Engineer: The target is a PH domain-containing protein from Sphingomonadaceae, possibly just one domain of it.

Target sequence: MASDLFTFICEYEGGTYVSQVLAIDHEKALVEWATLLRKEQPIEGASDHIAQAACDELYSHIVPLTGLTGVWCWSATVMDELALVNIVRSAQPS

Starting nanobody, numbered sequentially along the chain: QVQLVESGGGLVQAGGSLRLSCAASGSIANALRMGWYRQAPGKQRELVAAIDMEDYIPYADSVKGRFTLSRDNAKNTVYLQMNSLKPEDTAVYYCNVELPRAYWGQGTQVTVSS

Co-folded model of the target and the binder:
């Protein structure tokens, strides 16, 4: 099964953080994104906490956006603030 | 701005029941997720149960089968029915609503005596 490209648009405490991962599906993409957060630490003070939530079964449900294809929402409250993430299956260069 | 007010906490003996309520000052119908966290003395705040936009309700393993989360959008209220309470359920319980930012209540104390 080929991987797809997923774009993560994360908003946390007024910042916007955009990154991409390759994964088989959007559920695996969330786990890959958590790995990327831990490695790159883009969200000062919060990257590890957001990554922990992204791998937690209590936060594991990813909501498809109504009326859209290839777009999902995931959220978690981390250190008392909302991490709001839109996940998009992106076109890949051929 | 949305204000959240918890009620229903108190002292109860093990095996008892309590029902927590969280009244919101505005509509919660479009919340991304809402539910309850708890924090026992000396521990980190933990998610107890939450409901999302698709009405999916995960529960912490420690409360599964004993606690039931529900909501009443007409009353802008989130509930947590807590049955078969144990001393380890003792904590401050906080209501949380994600509208597009996180809102928190002030917390309500639940104390379960043995």
């Amino acid at each position: 099964m080929a991987s797809d490209l997923f774009t993560f648009i994360c908003e946390y405490e007024g910042g916007t953080y955009v990154s991409q991962v390759l994964a088989i599906d959007h559920e695996k993409a969330l786990v890959e994104w958590a790995t990327l957060l831990r490695k790159e630490q883009p969200i000062e003070g919060a990257s590890d906490h957001i990554a922990q939530a992204a791998c937690d079964e209590l936060y594991s449900h990813i909501v498809p956006l109504t009326g859209l294809t290839g777009v999902w929402c995931w959220s978690a409250t981390v250190m008392d603030e909302l991490a709001l993430v839109n996940i998009v299956r992106s076109a890949q260069p051929s | 701005q949305v204000q959240l007010v918890e009620s229903g906490g108190g002292l109860v003996q093990a095996g008892g029941s309590l029902r927590l309520s969280c009244a919101a000052s505005g509509s919660i119908a479009n919340a991304l997720r809402m539910g309850w966290y708890r924090q026992a003395p000396g521990k980190q705040r933990e998610l107890v149960a939450a409901i999302d936009m698709e009405d999916y309700i995960p529960y912490a393993d420690s409360v599964k089968g004993r606690f039931t989360l529900s909501r009443d959008n007409a009353k802008n209220t989130v509930y947590l029915q807590m049955n078969s309470l144990k001393p380890e359920d003792t904590a401050v319980y906080y209501c949380n609503v994600e509208l597009p930012r996180a809102y928190w209540g002030q917390g309500t104390q639940v104390t379960v005596s043995s």

Analyst: All structures and changes in binding here come from prediction, not measurement.

Engineer: What happens with E54->D in the binder's CDR2 and P100->R in CDR3?

Analyst: Computed binding goes up sharply, making this variant the incumbent. The shorter D54 still rests against target H61 and V63 but loses glutamate's hydrogen bond to H61. R100, like the proline, only grazes target L82, while binder L32 gains contact with that leucine. Neither substitution can take the credit alone, and the contacts hardly explain so large a gain.

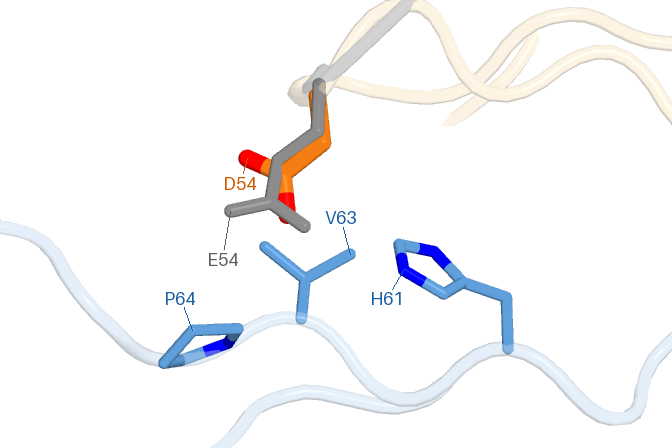
E54->D beside target H61, V63 and P64, with the old side chain gray, the new one orange and target residues blue. The close-ups each come from a single predicted structure, whose polar contacts are dashed; the description keeps to bonds found in a majority of the models.

Engineer: And D54->Y with Y59->W, both in CDR2?

Analyst: That variant ranks far worse. Y54 leaves target H61, lying against V63 and P64 and hydrogen bonding to T66 and the P64 backbone. Binder position 59 only skims target L58 either way, and binder L32 loses target L82. The new bonds may not repay the lost contacts, though the tryptophan could also contribute.

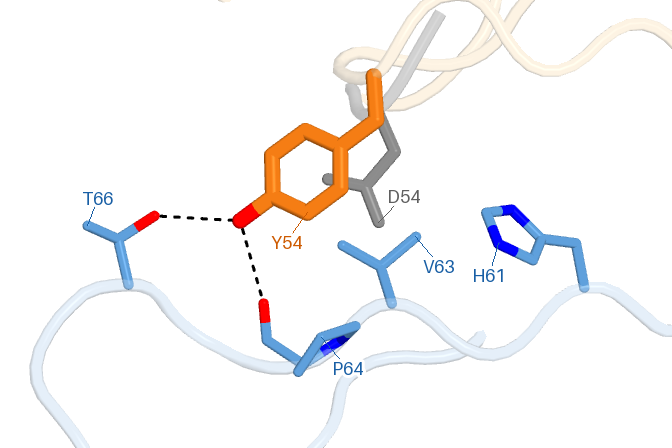
D54->Y with target H61, V63, P64 and T66.

Engineer: What about P58->F in CDR2 with A102->I in CDR3?

Analyst: It is expected to be a much weaker binder. F58 adds target E57 to its contact with target L58, and I102 meets the same T77, E81 and L82 as alanine. Elsewhere, binder R33 gains a hydrogen bond to target S75, but binder N96 loses its bond to target T77, and binder L32 and L47 lose target L82 and Y59, respectively. The extra bulk may disturb the surrounding fit.

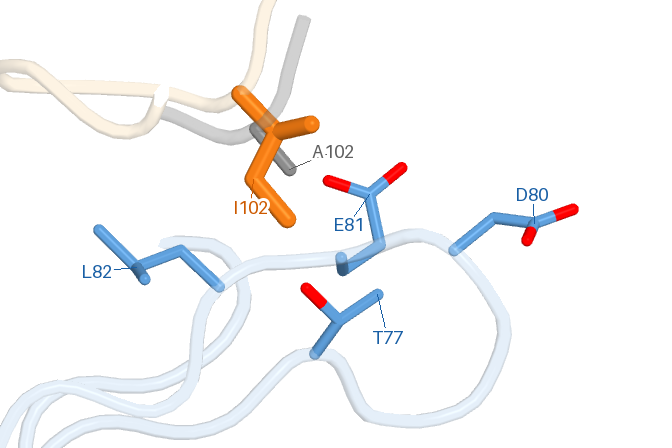
A102->I with target T77, D80, E81 and L82.

Engineer: How does Y56->T in CDR2 fare alone?

Analyst: It ranks worse. Threonine keeps tyrosine's contact with target H61 and adds a hydrogen bond to it. Binder D54 also gains a bond to H61, while D52 loses one, and binder W104 loses its bond to the target D80 backbone. A flat ring may suit that histidine better than a small polar group.

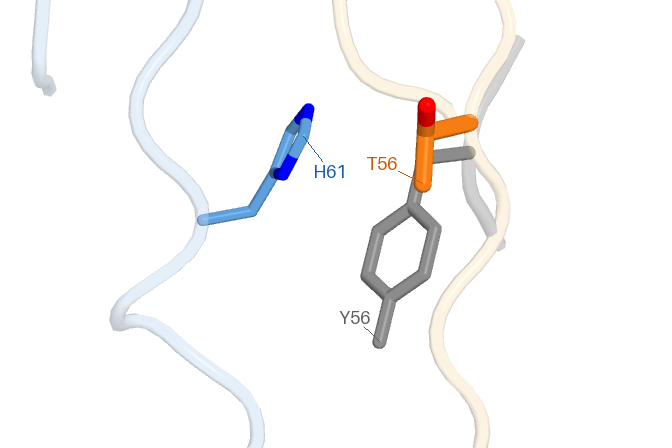
Y56->T beside target H61.

Engineer: What does E98->I do in CDR3?

Analyst: It is expected to hurt badly, and no reliable binding arrangement emerges. The glutamate hydrogen bonds to target S75 and T77, including the T77 backbone, and lies against A76 and L82. Isoleucine's side chain cannot accept hydrogen bonds, so the likely cause is the loss of a polar anchor on this target strand.

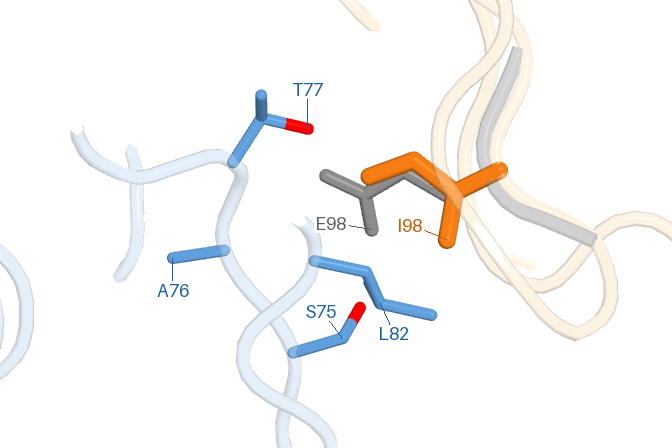
E98->I laid onto the incumbent's pose, with target S75, A76, T77 and L82.

Engineer: And L32->Y in CDR1?

Analyst: It is expected to help, and it joins the incumbent. Leucine touches target S75, L82 and L84, whereas tyrosine keeps L84 and trades the others for C73. Its longer, flat side chain plausibly covers the nonpolar C73 and L84 surface better.

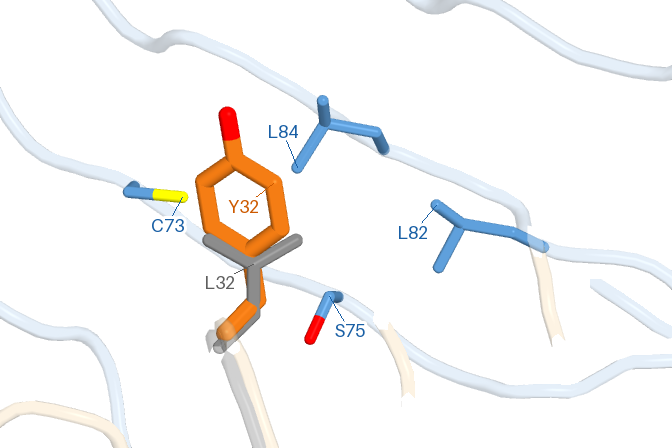
L32->Y with target C73, S75, L82 and L84.

Engineer: Suppose R33->F in CDR1 comes together with Y56->T?

Analyst: Computed binding goes down steeply, and the nanobody cannot be placed with confidence. R33 lies against target Y59 and hydrogen bonds to the S75 backbone, a bond phenylalanine's side chain cannot make. Y56->T already hurts alone, but the larger drop suggests the arginine matters too.

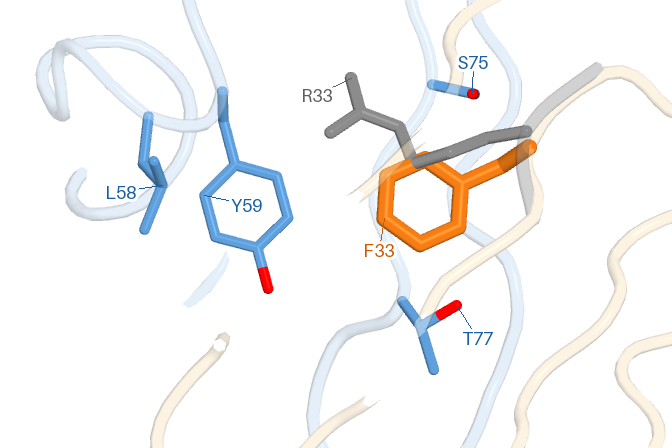
R33->F laid onto the incumbent's pose, with target L58, Y59, S75 and T77.

Engineer: What about Y56->D with E98->P?

Analyst: This ranks far worse, with no trustworthy model of the complex. It removes both the ring beside target H61 and the carboxylate bonded to target S75 and T77. Proline also constrains the backbone. Either substitution could be costly, and their effects cannot be separated.

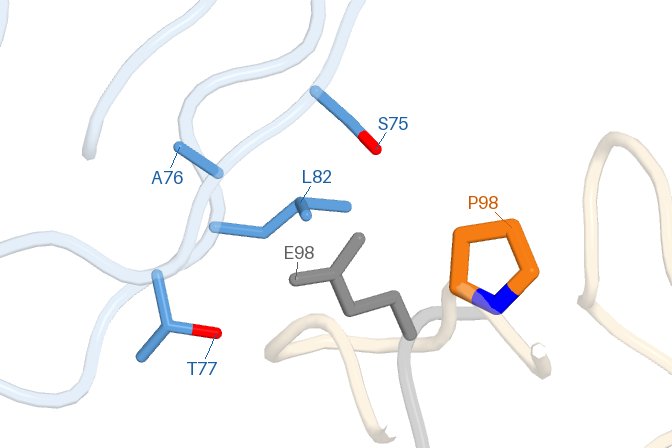
E98->P with target S75, A76, T77 and L82.

Engineer: How about Y32->I with P58->V?

Analyst: That is expected to be a weaker binder. I32 keeps target L84 but no longer reaches C73. V58 sits against target L58 as proline does, and binder E98 loses contact with target A76. Losing C73 fits the earlier advantage of tyrosine, although valine may share the blame.

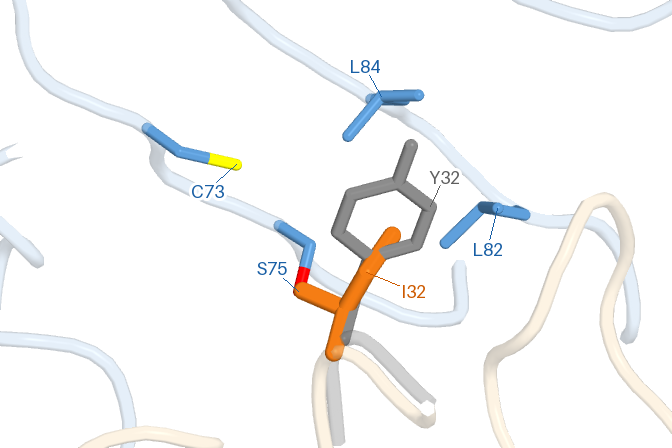
Y32->I with target C73, S75, L82 and L84.

Engineer: And histidine in two places, Y56->H and R100->H?

Analyst: It ranks about level, so the incumbent stays. H56 preserves the contact with target H61, and H100 remains as marginal to target L82 as arginine. This fits the idea that another aromatic ring can serve at binder position 56, unless the two substitutions offset each other.

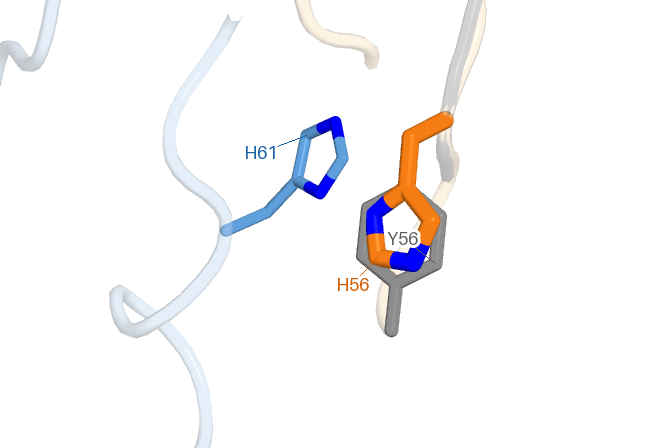
Y56->H beside target H61.

Engineer: What does R100->W do by itself?

Analyst: Computed binding is essentially unchanged, and the incumbent keeps its arginine. Both side chains merely brush target L82, and binder R33 picks up a hydrogen bond to the target Y59 backbone. Exchanging a positive charge for a large aromatic group matters little, probably because this position is on the interface's fringe.

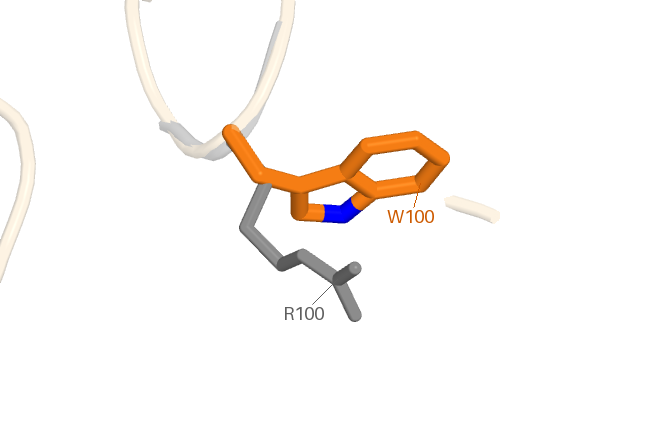
R100->W, with no target residue close enough to be drawn.

Engineer: What about Y56->P with R101->S in CDR3?

Analyst: The pair is expected to hurt severely, leaving the binding geometry uncertain. R101 has only a glancing contact with target L82, while Y56 rests on target H61. Proline removes that aromatic ring and may distort CDR2, making it the likelier cause, though a role for R101 in shaping its loop remains possible.

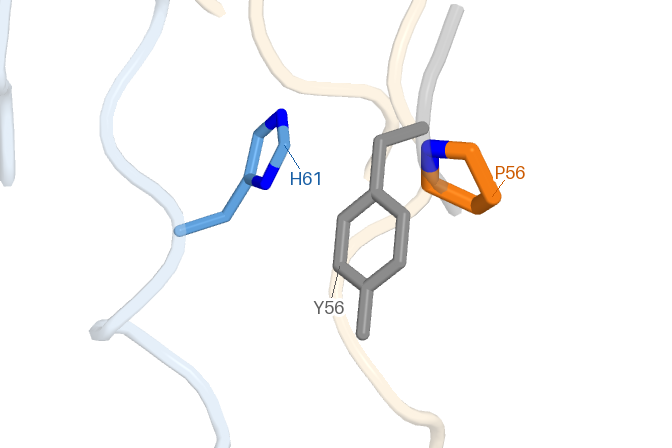
Y56->P laid onto the incumbent's pose, beside target H61.

Engineer: And the neighboring CDR3 substitutions E98->Y and L99->T?

Analyst: Computed binding goes down a long way, again without a dependable pose. L99 hardly meets target L82, but E98 supplies the hydrogen bonds to target S75 and T77. A bulky tyrosine with a single hydroxyl probably cannot reproduce the carboxylate's geometry. The threonine's own effect is unknown.

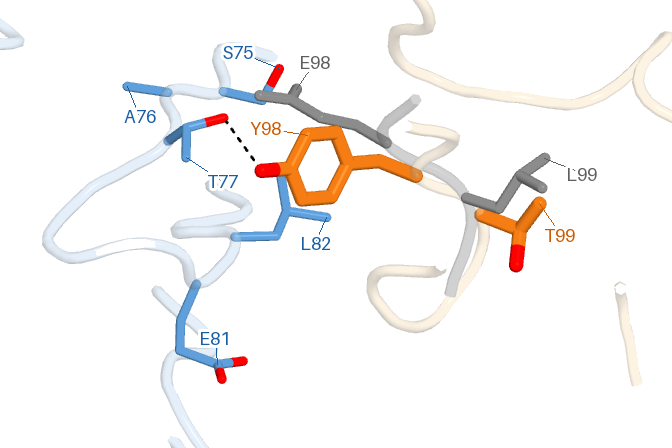
E98->Y and L99->T with target S75, A76, T77, E81 and L82.

Engineer: How does Y56->L compare?

Analyst: It ranks worse. Leucine still touches target H61, so the contacts alone do not explain the drop. Taken with the threonine and histidine variants, it suggests that a flat aromatic face suits this spot better than a merely hydrophobic one.

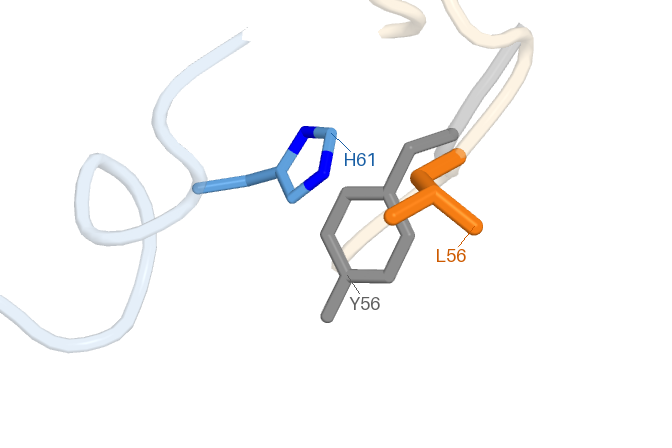
Y56->L beside target H61.

Engineer: What about P58->L with R100->E?

Analyst: This is expected to be a stronger binder, and both substitutions enter the incumbent. The binder's new L58 keeps proline's contact with the target's L58. That target leucine also gains contact with binder A60, and its backbone accepts a hydrogen bond from binder R33. E100 stays peripheral to target L82. A snugger fit around the target leucine is plausible, but neither substitution is isolated.

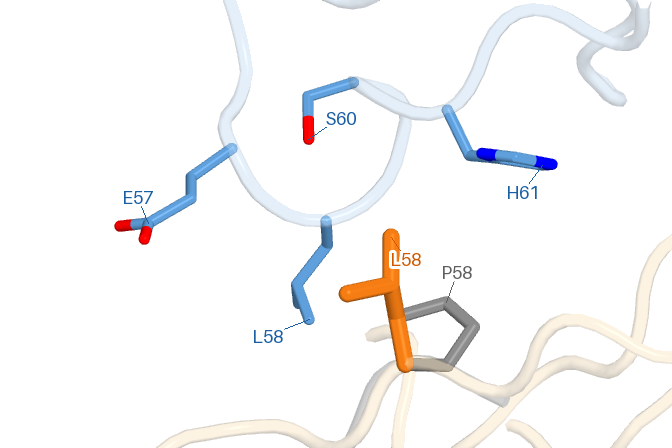
P58->L with target E57, L58, S60 and H61.

Engineer: And binder L58->N with E98->T?

Analyst: It ranks far worse. N58 still meets target L58, now setting a polar amide against a nonpolar side chain. T98 keeps only target L82, losing A76 and the hydrogen bonds to S75 and T77, presumably because it is too short. Binder A102 also loses target T77 and L82. Both substitutions could contribute.

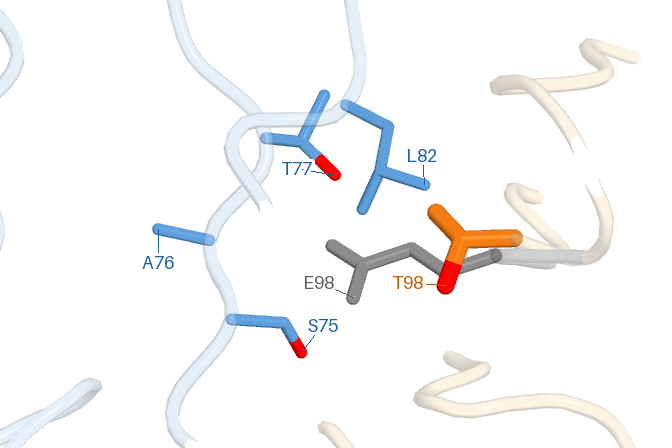
E98->T with target S75, A76, T77 and L82.

Engineer: Which design comes out best overall?

Analyst: The one carrying L32->Y, E54->D, P58->L and P100->E relative to the start. It ranks far better than the starting nanobody, and its interface is predicted with confidence.

Final sequence: QVQLVESGGGLVQAGGSLRLSCAASGSIANAYRMGWYRQAPGKQRELVAAIDMDDYILYADSVKGRFTLSRDNAKNTVYLQMNSLKPEDTAVYYCNVELERAYWGQGTQVTVSS

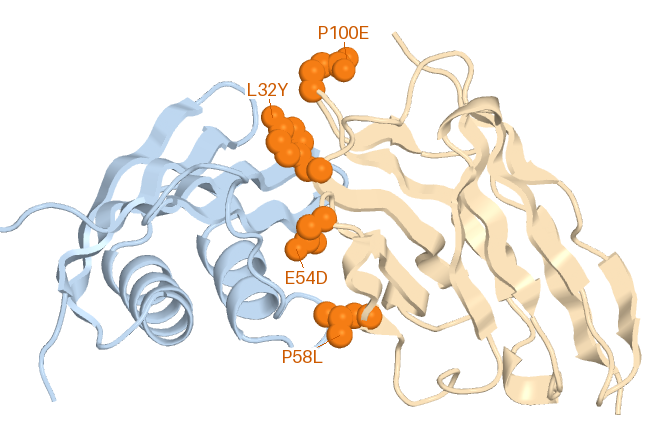
The whole final complex, with the target pale blue, the binder pale orange and side chains that differ from the start as orange spheres.

Engineer: So what does this target want from a binder?

Analyst: The predictions most clearly favor glutamate at binder position 98, hydrogen bonding to target S75 and T77. Every variant replacing it ranks far worse, including one with no other change. They also favor tyrosine at 32 over target C73 and L84, and an aromatic ring at 56 against target H61.

Other preferences rest on paired substitutions: arginine at binder position 33 by target L58 and Y59, aspartate at 54 by target H61 and V63, leucine at 58 against target L58, and a small alanine at 102. Position 100 appears to tolerate varied chemistry.

The framework contributes too, though these residues are never varied: binder Y37 and L47 meet target Y59, R45 forms a salt bridge with target D80, and W104 lies against target T77 and D80.

The predictions argue against replacing binder E98 or putting a nonaromatic residue at 56, and more tentatively against added bulk at 54 or 102. An extra hydrogen bond does not by itself mean better computed binding.